Side-chain changes in a minibinder modelled against a DUF192 domain-containing protein

The site on this DUF192 domain-containing protein from the Parcubacteria group posed a mixed chemical problem. Built mostly from loops, it placed aromatic rings and prolines beside charged side chains and exposed backbone groups. A binder had to cover the nonpolar surface without leaving polar atoms stranded from water. All structures and binding effects described here were computed, and would need to be confirmed by experiment.

Target sequence: MKWIWIILIMAGMFGFGYLFENKETKIADMQNLAGTYKIRGVPIDIEIADTDKERIKGLSGRKNLEENEGLLFVFDTEGYHGIWMKDMNFNIDIAWLDKNKKIIHIEKNVSPKTYPKVFYAFEEEKPILSLYVLETKSDFFEKANIKVGDLFEF

Starting binder, 64 residues: GWTDEELAAAVEKAKAKGLTPEEAIERIAEEVSFQGNGVKIIAEVYDLTEEEVVLAIRVVNKKQ

Modelled complex:
């Protein structure tokens, strides 16, 4: 039963050239979102991670972030998107955003020492779906007074 | 890290040994990540929802 799913997935991949043109256009549109934005009136320079490779890489191996830099993870579908600190060299703030670009969960001052712990978005004790994750240098969310419920237009 | 196939094999082996989802997660914690299908794979093998798997991961995280 499970390897039949693998076969079906592989068969679907042969039609991917067709979809790659559409995804390439969509990826180019997402790359156009990179740049300087404001959240709660505070400027932030956003990089985009919207491919599997970019999302897996994240900020791993990077020496530092500037105070107003952020990495925005853009996922293809809503899901329970976990974040870990594998190969990270500095503390970060993490926000999960829903499909409406509303901040639904925040983790502040997350240390590389937490690896292999995986962080997920929760509302009280229930995990919740996200479409985006924003990672910034630690203390950015406090300085910008960013809270759950805030809208980030990017 | 592990491929999805390697992770699935490890989770199947843990289930075959009678490990709970939490015990399997503890055993393979490095590979249960946002990198891919870890939550989905555990959910499929243990016949759980993805929500239940995330809750199991949270239980493991609190023990550490």
């Amino acid at each position: 039963m499970k390897w039949i799913w693998i076969i079906l997935i592989m068969a679907g991949m042969f039609g991917f050239g067709y979809l790659f043109e559409n995804k390439e256009t969509k990826i180019a549109d997402m790359q156009n979102l990179a740049g300087t934005y404001k959240i709660r009136g505070v400027p932030i320079d956003i990089e985009i991670a919207d491919t599997d490779k970019e999302r897996i890489k994240g900020l791993s191996g990077r020496k530092n972030l500037e105070e107003n830099e952020g990495l925005l993870f853009v996922f293809d579908t809503e899901g329970y998107h976990g974040i870990w600190m594998k190969d990270m060299n500095f503390n970060i703030d993490i926000a999960w955003l829903d499909k409406n670009k509303k901040i639904i969960h925040i983790e502040k001052n997350v240390s590389p020492k937490t690896y292999p712990k995986v962080f997920y978005a929760f509302e009280e004790e229930k995990p919740i779906l996200s479409l985006y994750v924003l990672e910034t240098k630690s203390d950015f969310f406090e300085k910008a007074n960013i809270k759950v419920g805030d809208l980030f237009e990017f | 890290g592990w491929t999805d196939e390697e992770l699935a094999a490890a989770v199947e082996k843990a289930k075959a040994k009678g490990l709970t989802p939490e015990e399997a997660i503890e055993r393979i914690a490095e590979e249960v990540s946002f990198q891919g299908n870890g939550v989905k794979i555990i959910a499929e093998v243990y016949d759980l929802t993805e929500e239940e798997v995330v809750l199991a991961i949270r239980v493991v995280n609190k023990k550490q």

The binder initially met the target through helices 2, 3 and 4 and the loop between helices 2 and 3. All mutations were in the binder. Each mutant was compared with the template, the best design up to that point.

The first mutant, S33N, replaced a loop serine that only grazed target W84. Its rank was essentially unchanged, and the template was retained. The asparagine lay against target I56, while binder V54 lost contact with target F122, so the gain and loss may have offset each other.

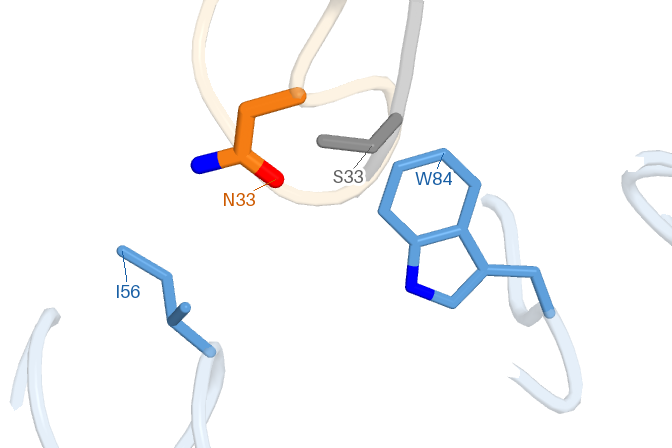
S33N near target I56 and W84, with the old binder overlaid on the new pose, the old side chain in gray, the new one in orange and target residues in blue. These views use one predicted model apiece and draw its polar contacts as dashes; only those that persist from model to model count as bonds in the text.

In F34P/Q35T/V39I, the original F34 had rested on target G82 and W84, Q35 had brushed I56 and W84, and V39 had contacted Y120. The modelled interface improved greatly, and this mutant became the template. P34 fitted against target G82, I83, W84 and V118, with a backbone-to-backbone hydrogen bond to G82. T35 reached target R55, F73 and F75, and I39 added Y80. Proline restricts the backbone and may have held the loop in a complementary shape, although its contribution was not isolated.

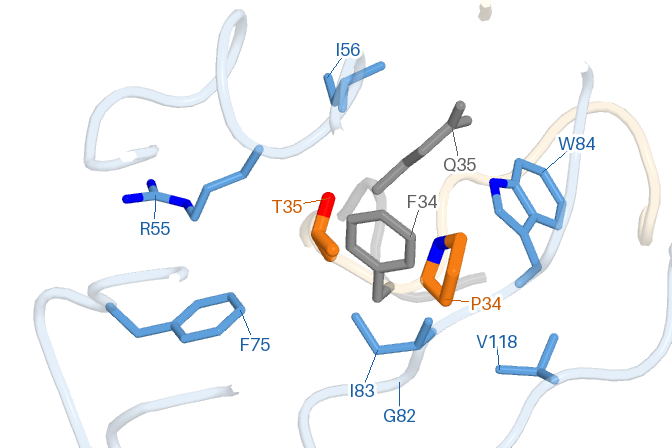
F34P and Q35T with target R55, I56, F75, G82, I83, W84 and V118.

V32E/E50Y/N61R altered a valine at the fringe of target W84, a glutamate against Y80, and an asparagine that touched K117 and hydrogen-bonded to the V118 backbone. The mutant ranked far lower and was discarded. It could not be placed reliably on the target, so its contacts were unknown. A long, positive arginine beside target K117 was one possible cause among the three changes.

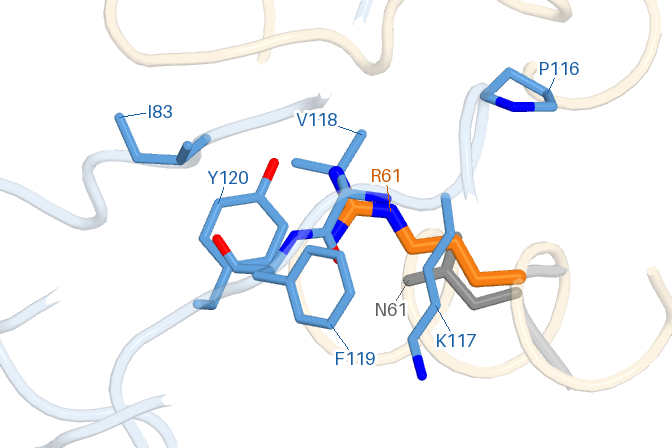
N61R overlaid on the earlier pose, near target P116, K117, V118 and Y120.

E30F/I39P/V54E replaced the binder residues facing target Y115 and P116 (E30), Y80 and Y120 (I39), and Y80, Y120 and P127 (V54). The predicted effect was strongly negative, and the template stood. Again, no dependable pose emerged. Proline could have disturbed helix 3, and glutamate at 54 would have pushed a charge into a nonpolar patch, but these effects could not be separated.

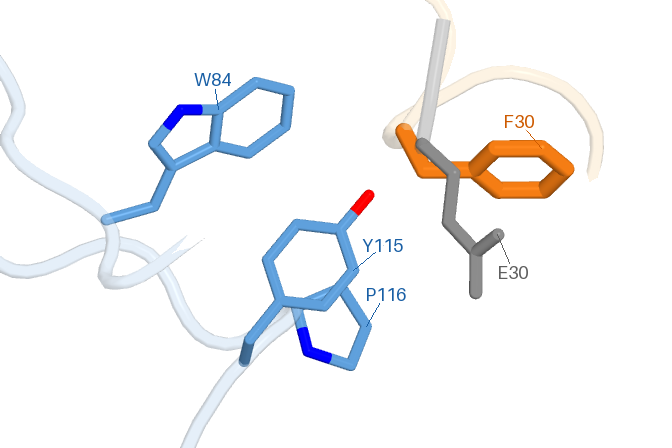
E30F overlaid on the earlier pose, beside target W84, Y115 and P116.

T35Q restored the starting glutamine where threonine had contacted target R55, F73 and F75. The modelled interface improved, and the mutation was carried forward. Q35 lay along target R55, I56 and F75 and hydrogen-bonded to the G82 backbone, probably because its longer arm could deliver an amide there. Binder P34 lost its own bond to G82, while helix 2 gained a contact from A29 to target P116 and a backbone hydrogen bond from E30 to Y115. The earlier gain therefore appeared to have come from F34P, V39I or both, since glutamine was now preferred at 35.

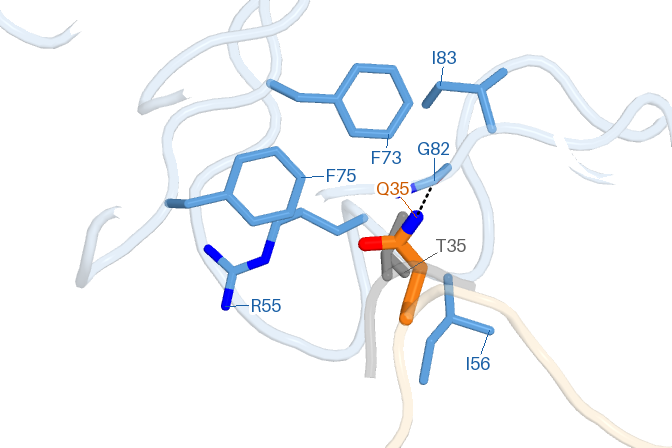
T35Q among target R55, I56, F73, F75, G82 and I83.

N61E put an acid in place of the helix 4 asparagine that contacted target K117 and the V118 backbone. The modelled interface deteriorated sharply, and N61 was kept. Glutamate preserved both local interactions, so these did not explain the result. Further away, binder A29 lost target P116, and E30 lost its packing and hydrogen bond with Y115. The longer, charged side chain may have altered how the binder sat on this target loop.

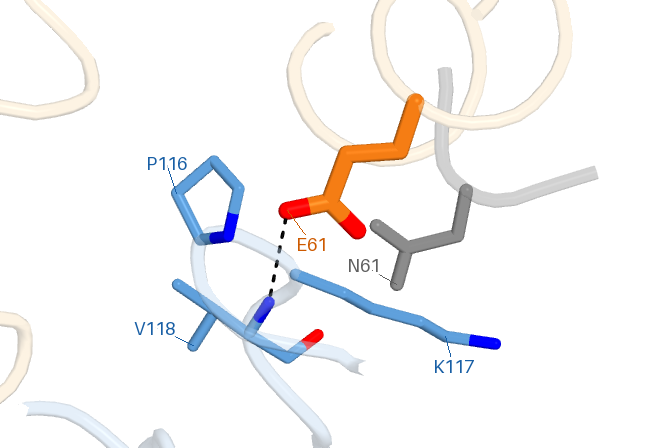
N61E beside target P116, K117 and V118.

Q35L exchanged the glutamine that touched target R55, I56 and F75 and bonded to G82 for a hydrocarbon side chain. This mutant ranked lower and was not adopted. Leucine kept the same packing partners but lacked the hydrogen bond. Together with the threonine comparison, this suggested that the position benefited from a polar tip able to reach the target backbone.

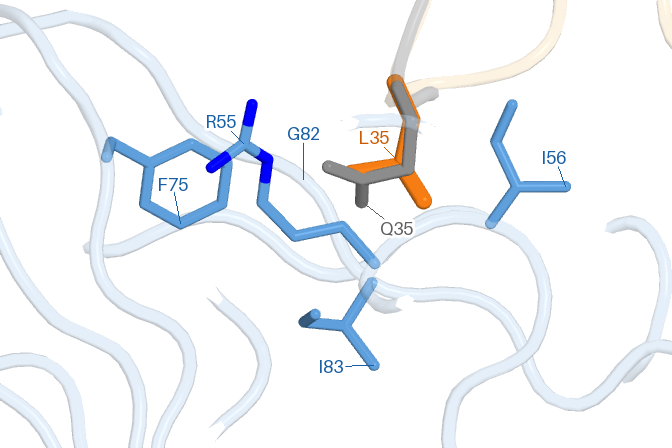
Q35L with target R55, I56, F75, G82 and I83.

In E30L/E51D/K62Y, E30 had packed against target Y115 and P116 and bonded to Y115 through its backbone, E51 had contacted Y80 and P127, and K62 had only skimmed E125. The predicted effect was negative by a wide margin, leaving the template in place. L30 kept the packing without the bond, the shorter D51 no longer reached target P127, and Y62 scarcely met K117. Binder A29, S33 and P34 also lost contacts, suggesting a general loosening that could not be assigned to one mutation.

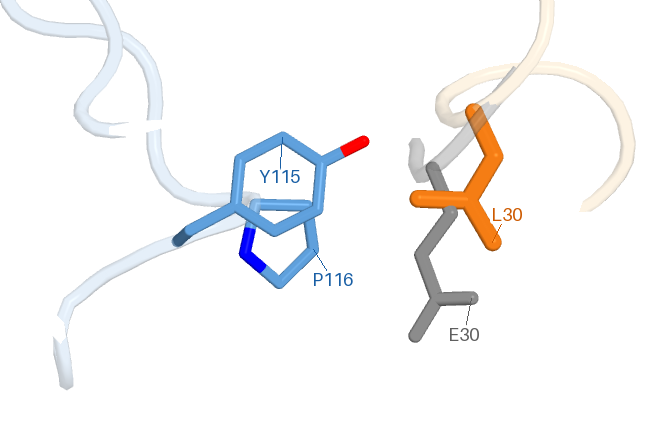
E30L against target Y115 and P116.

I39L/L55I/R58H changed residues lying on target Y120 (I39) and P127 (L55), along with an arginine that contacted F122 and formed a salt bridge and a hydrogen bond with E125. The mutant ranked higher and became the template. L39 and I55 kept their predecessors' partners. H58 lay against target F122 and hydrogen-bonded to E125, which now formed a salt bridge with binder K62. The compact histidine may have left room for the lysine, though the two aliphatic swaps could also have contributed.

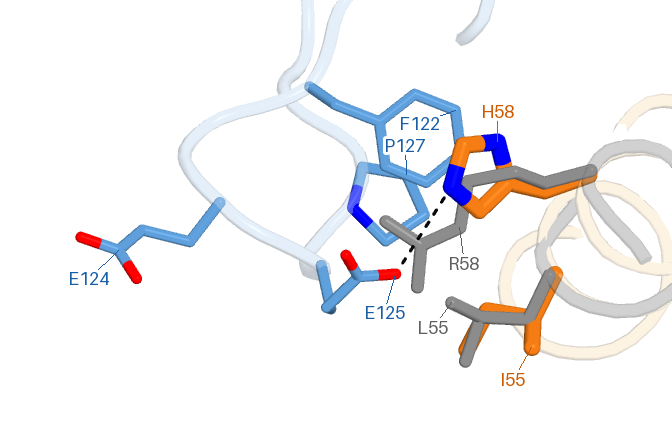
R58H and L55I near target F122, E124, E125 and P127.

P34R/L39F/N61Q enlarged the proline seated on target G82, I83, W84 and V118, the leucine on Y120, and the asparagine beside K117 and V118. The modelled interface deteriorated severely, and the mutant was set aside. The pose shifted: R34 held only target W84, through packing and a hydrogen bond to its backbone, and binder Q35 lost R55 and F75. F39 added target Y80 and Q61 kept the V118 bond, but these evidently did not compensate. Loss of the proline's shape was a plausible, unisolated cause.

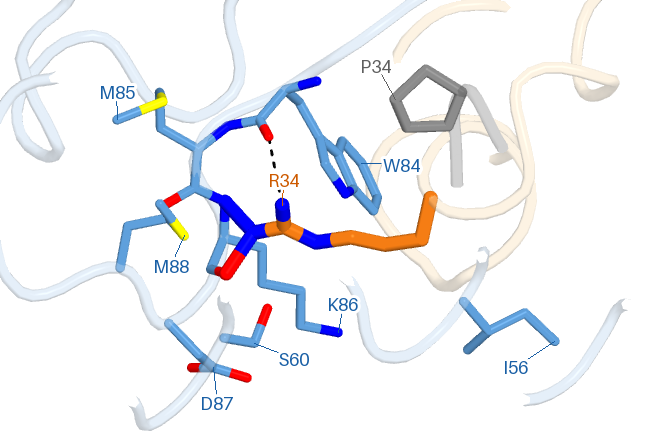
P34R near target I56, W84, M85 and K86, with the old binder overlaid on the new pose.

E30L/H58F/Q64R replaced the glutamate at target Y115 and P116, the histidine at F122 and E125, and a terminal glutamine with no consistent partner. It ranked much lower and was rejected. L30 retained all the contacts at its position, and R64 only brushed target P116 and K117. F58 still met target F122 but could not hydrogen-bond to E125, and the salt bridge from binder K62 also disappeared. Leaving E125 without either partner may have been costly, although a penalty from the other mutations was not excluded.

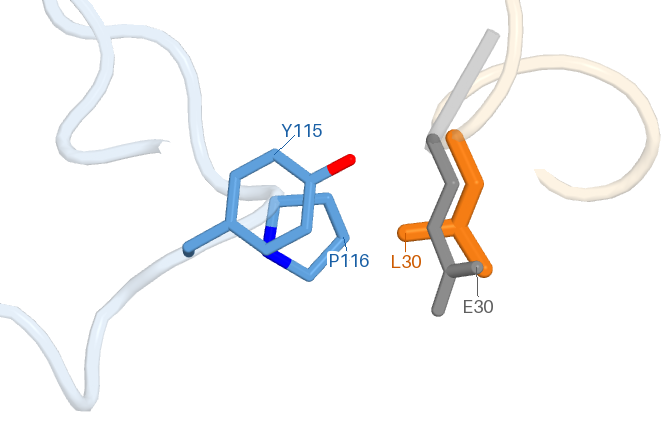
E30L with target Y115 and P116.

In V32I/Q35R/V54A, V32 had grazed target W84, Q35 had engaged R55, I56, F75 and G82, and V54 had sat among Y80, Y120, F122 and P127. The predicted effect was negative, so the template was kept. I32 remained peripheral, and R35 reproduced the glutamine's contacts, including its hydrogen bond. A54 reached only target P127, and binder E30 lost its bond to Y115. Reduced coverage of the aromatic rings was a likely cause, possibly compounded by the positive charge near target R55.

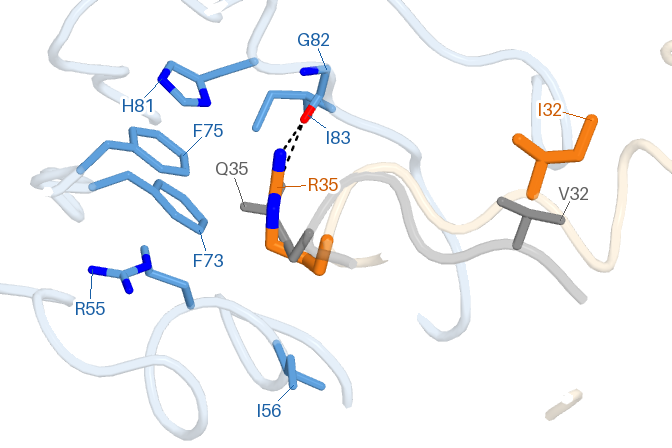
Q35R and V32I with target R55, I56, F73, F75, H81 and G82.

V11I/E30K/H58E combined a change away from the interface with substitutions of E30, at target Y115 and P116, and H58, at F122 and E125. The predicted effect was neutral, and the mutations were not carried forward. I11 stayed clear of the target. K30 kept the glutamate's interactions despite its opposite charge, consistent with a hydrogen bond made by the backbone. E58 retained target F122 without bonding to E125, so that bond appeared dispensable in this combination.

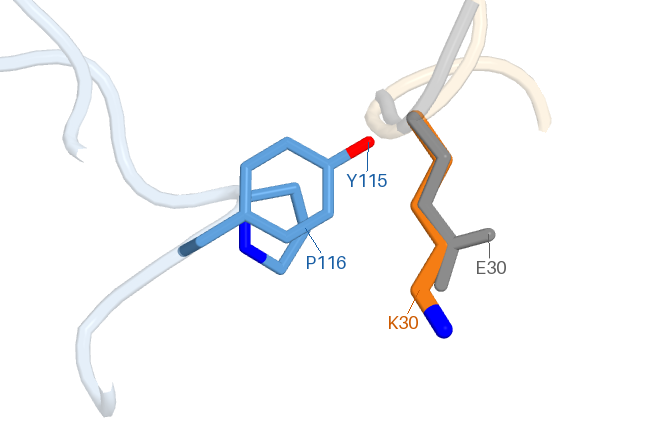
E30K beside target Y115 and P116.

A29W/V54F/N61W put aromatic rings where smaller residues had contacted target P116 (A29), the Y80/Y120/F122/P127 cluster (V54), and K117 and V118 (N61). The mutant ranked far below the template, which was retained. W29 and F54 gained no new partners, and W61 spread over target P116 to V118 but lost the hydrogen bond. Binder E30 moved from target Y115 and P116 to K86, and binder D4 approached the like-charged target D52. The combined bulk probably disturbed the fit.

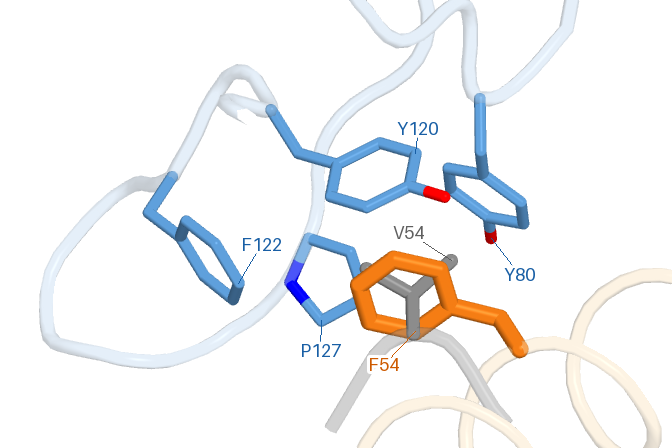
V54F among target Y80, Y120, F122 and P127.

G36E added a side chain to a loop glycine that had no persistent target contact. The modelled interface deteriorated, and glycine was kept. E36 did reach target I56, so an added contact was not sufficient. The loop may have needed glycine's conformational freedom, or the carboxylate may have been poorly placed beside a nonpolar residue.

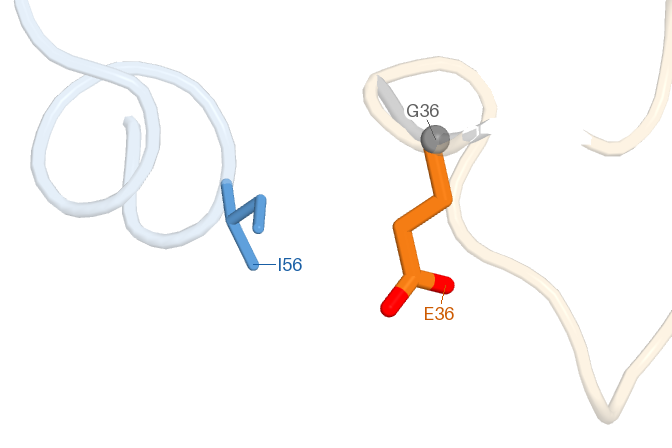
E36, introduced by G36E, next to target I56.

E51L removed the charge from a helix 4 residue lying on target Y80 and P127. The mutant ranked about level with the template and did not replace it. Leucine contacted the same residues, suggesting that the nonpolar part of the glutamate, rather than its charge, had supplied the useful interaction.

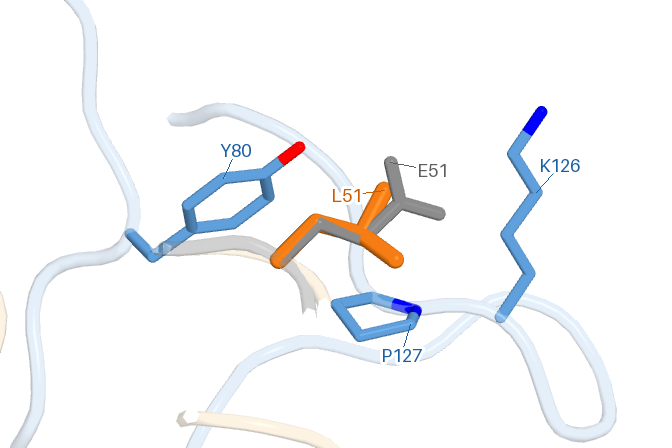
E51L near target Y80, K126 and P127.

S33K/L39A/E51H altered the binder residues resting on target W84 (S33), Y120 (L39), and Y80 and P127 (E51). The predicted effect was heavily negative, and the template was unchanged. No trustworthy binding arrangement was obtained, leaving the cause unresolved. Shortening L39 could have weakened both the packing on target Y120 and the binder's own fold.

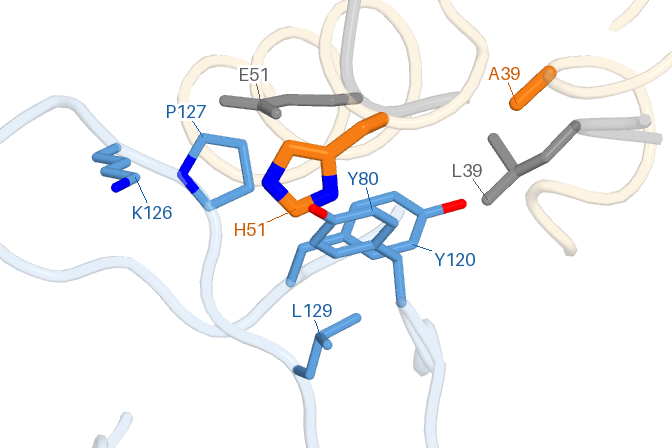
E51H and L39A overlaid on the earlier pose, with target Y80, Y120, K126, P127 and L129.

The best design overall was the template established by I39L/L55I/R58H, which differed from the start by F34P/V39L/L55I/R58H. It ranked far higher than the starting binder, and its interface was predicted with confidence.

Final binder: GWTDEELAAAVEKAKAKGLTPEEAIERIAEEVSPQGNGLKIIAEVYDLTEEEVVIAIHVVNKKQ

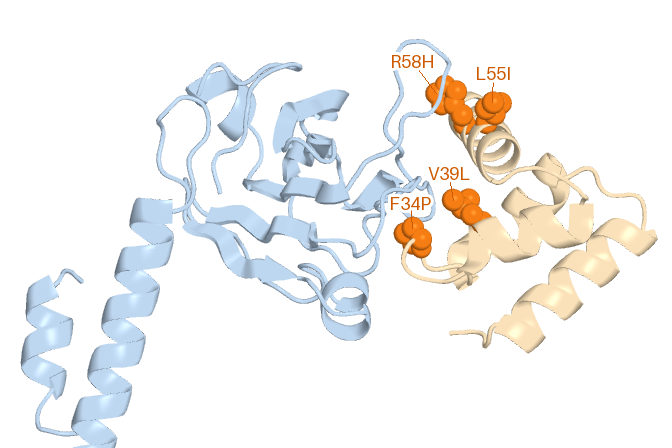
The final complex, with the target in pale blue, the binder in pale orange and side chains that differ from the start as orange spheres.

Overall, the predictions favored a binder loop with P34 against target G82 to W84 and V118, a glutamine at 35 reaching the G82 backbone, and glycine at 36. They favored medium-sized aliphatic residues at binder positions 39, 54, 55 and 57 over the target patch formed by Y80, Y120, F122 and P127, with V54 at its centre. The small, neutral N61 was preferred at the target V118 backbone, and every mutant that replaced it ranked far lower, although only N61E was tested alone. Binder H58 and K62 covered target F122 and E125, and A29 and E30 held Y115 and P116. Charge appeared less important at binder positions 30, 51 and 58. The predictions argued against threonine or leucine at 35 and glutamate at 36 or 61. Less directly, from combined mutations, they disfavored replacing P34, placing alanine or proline at 39, changing the size or charge of V54, and crowding the interface with large aromatic side chains.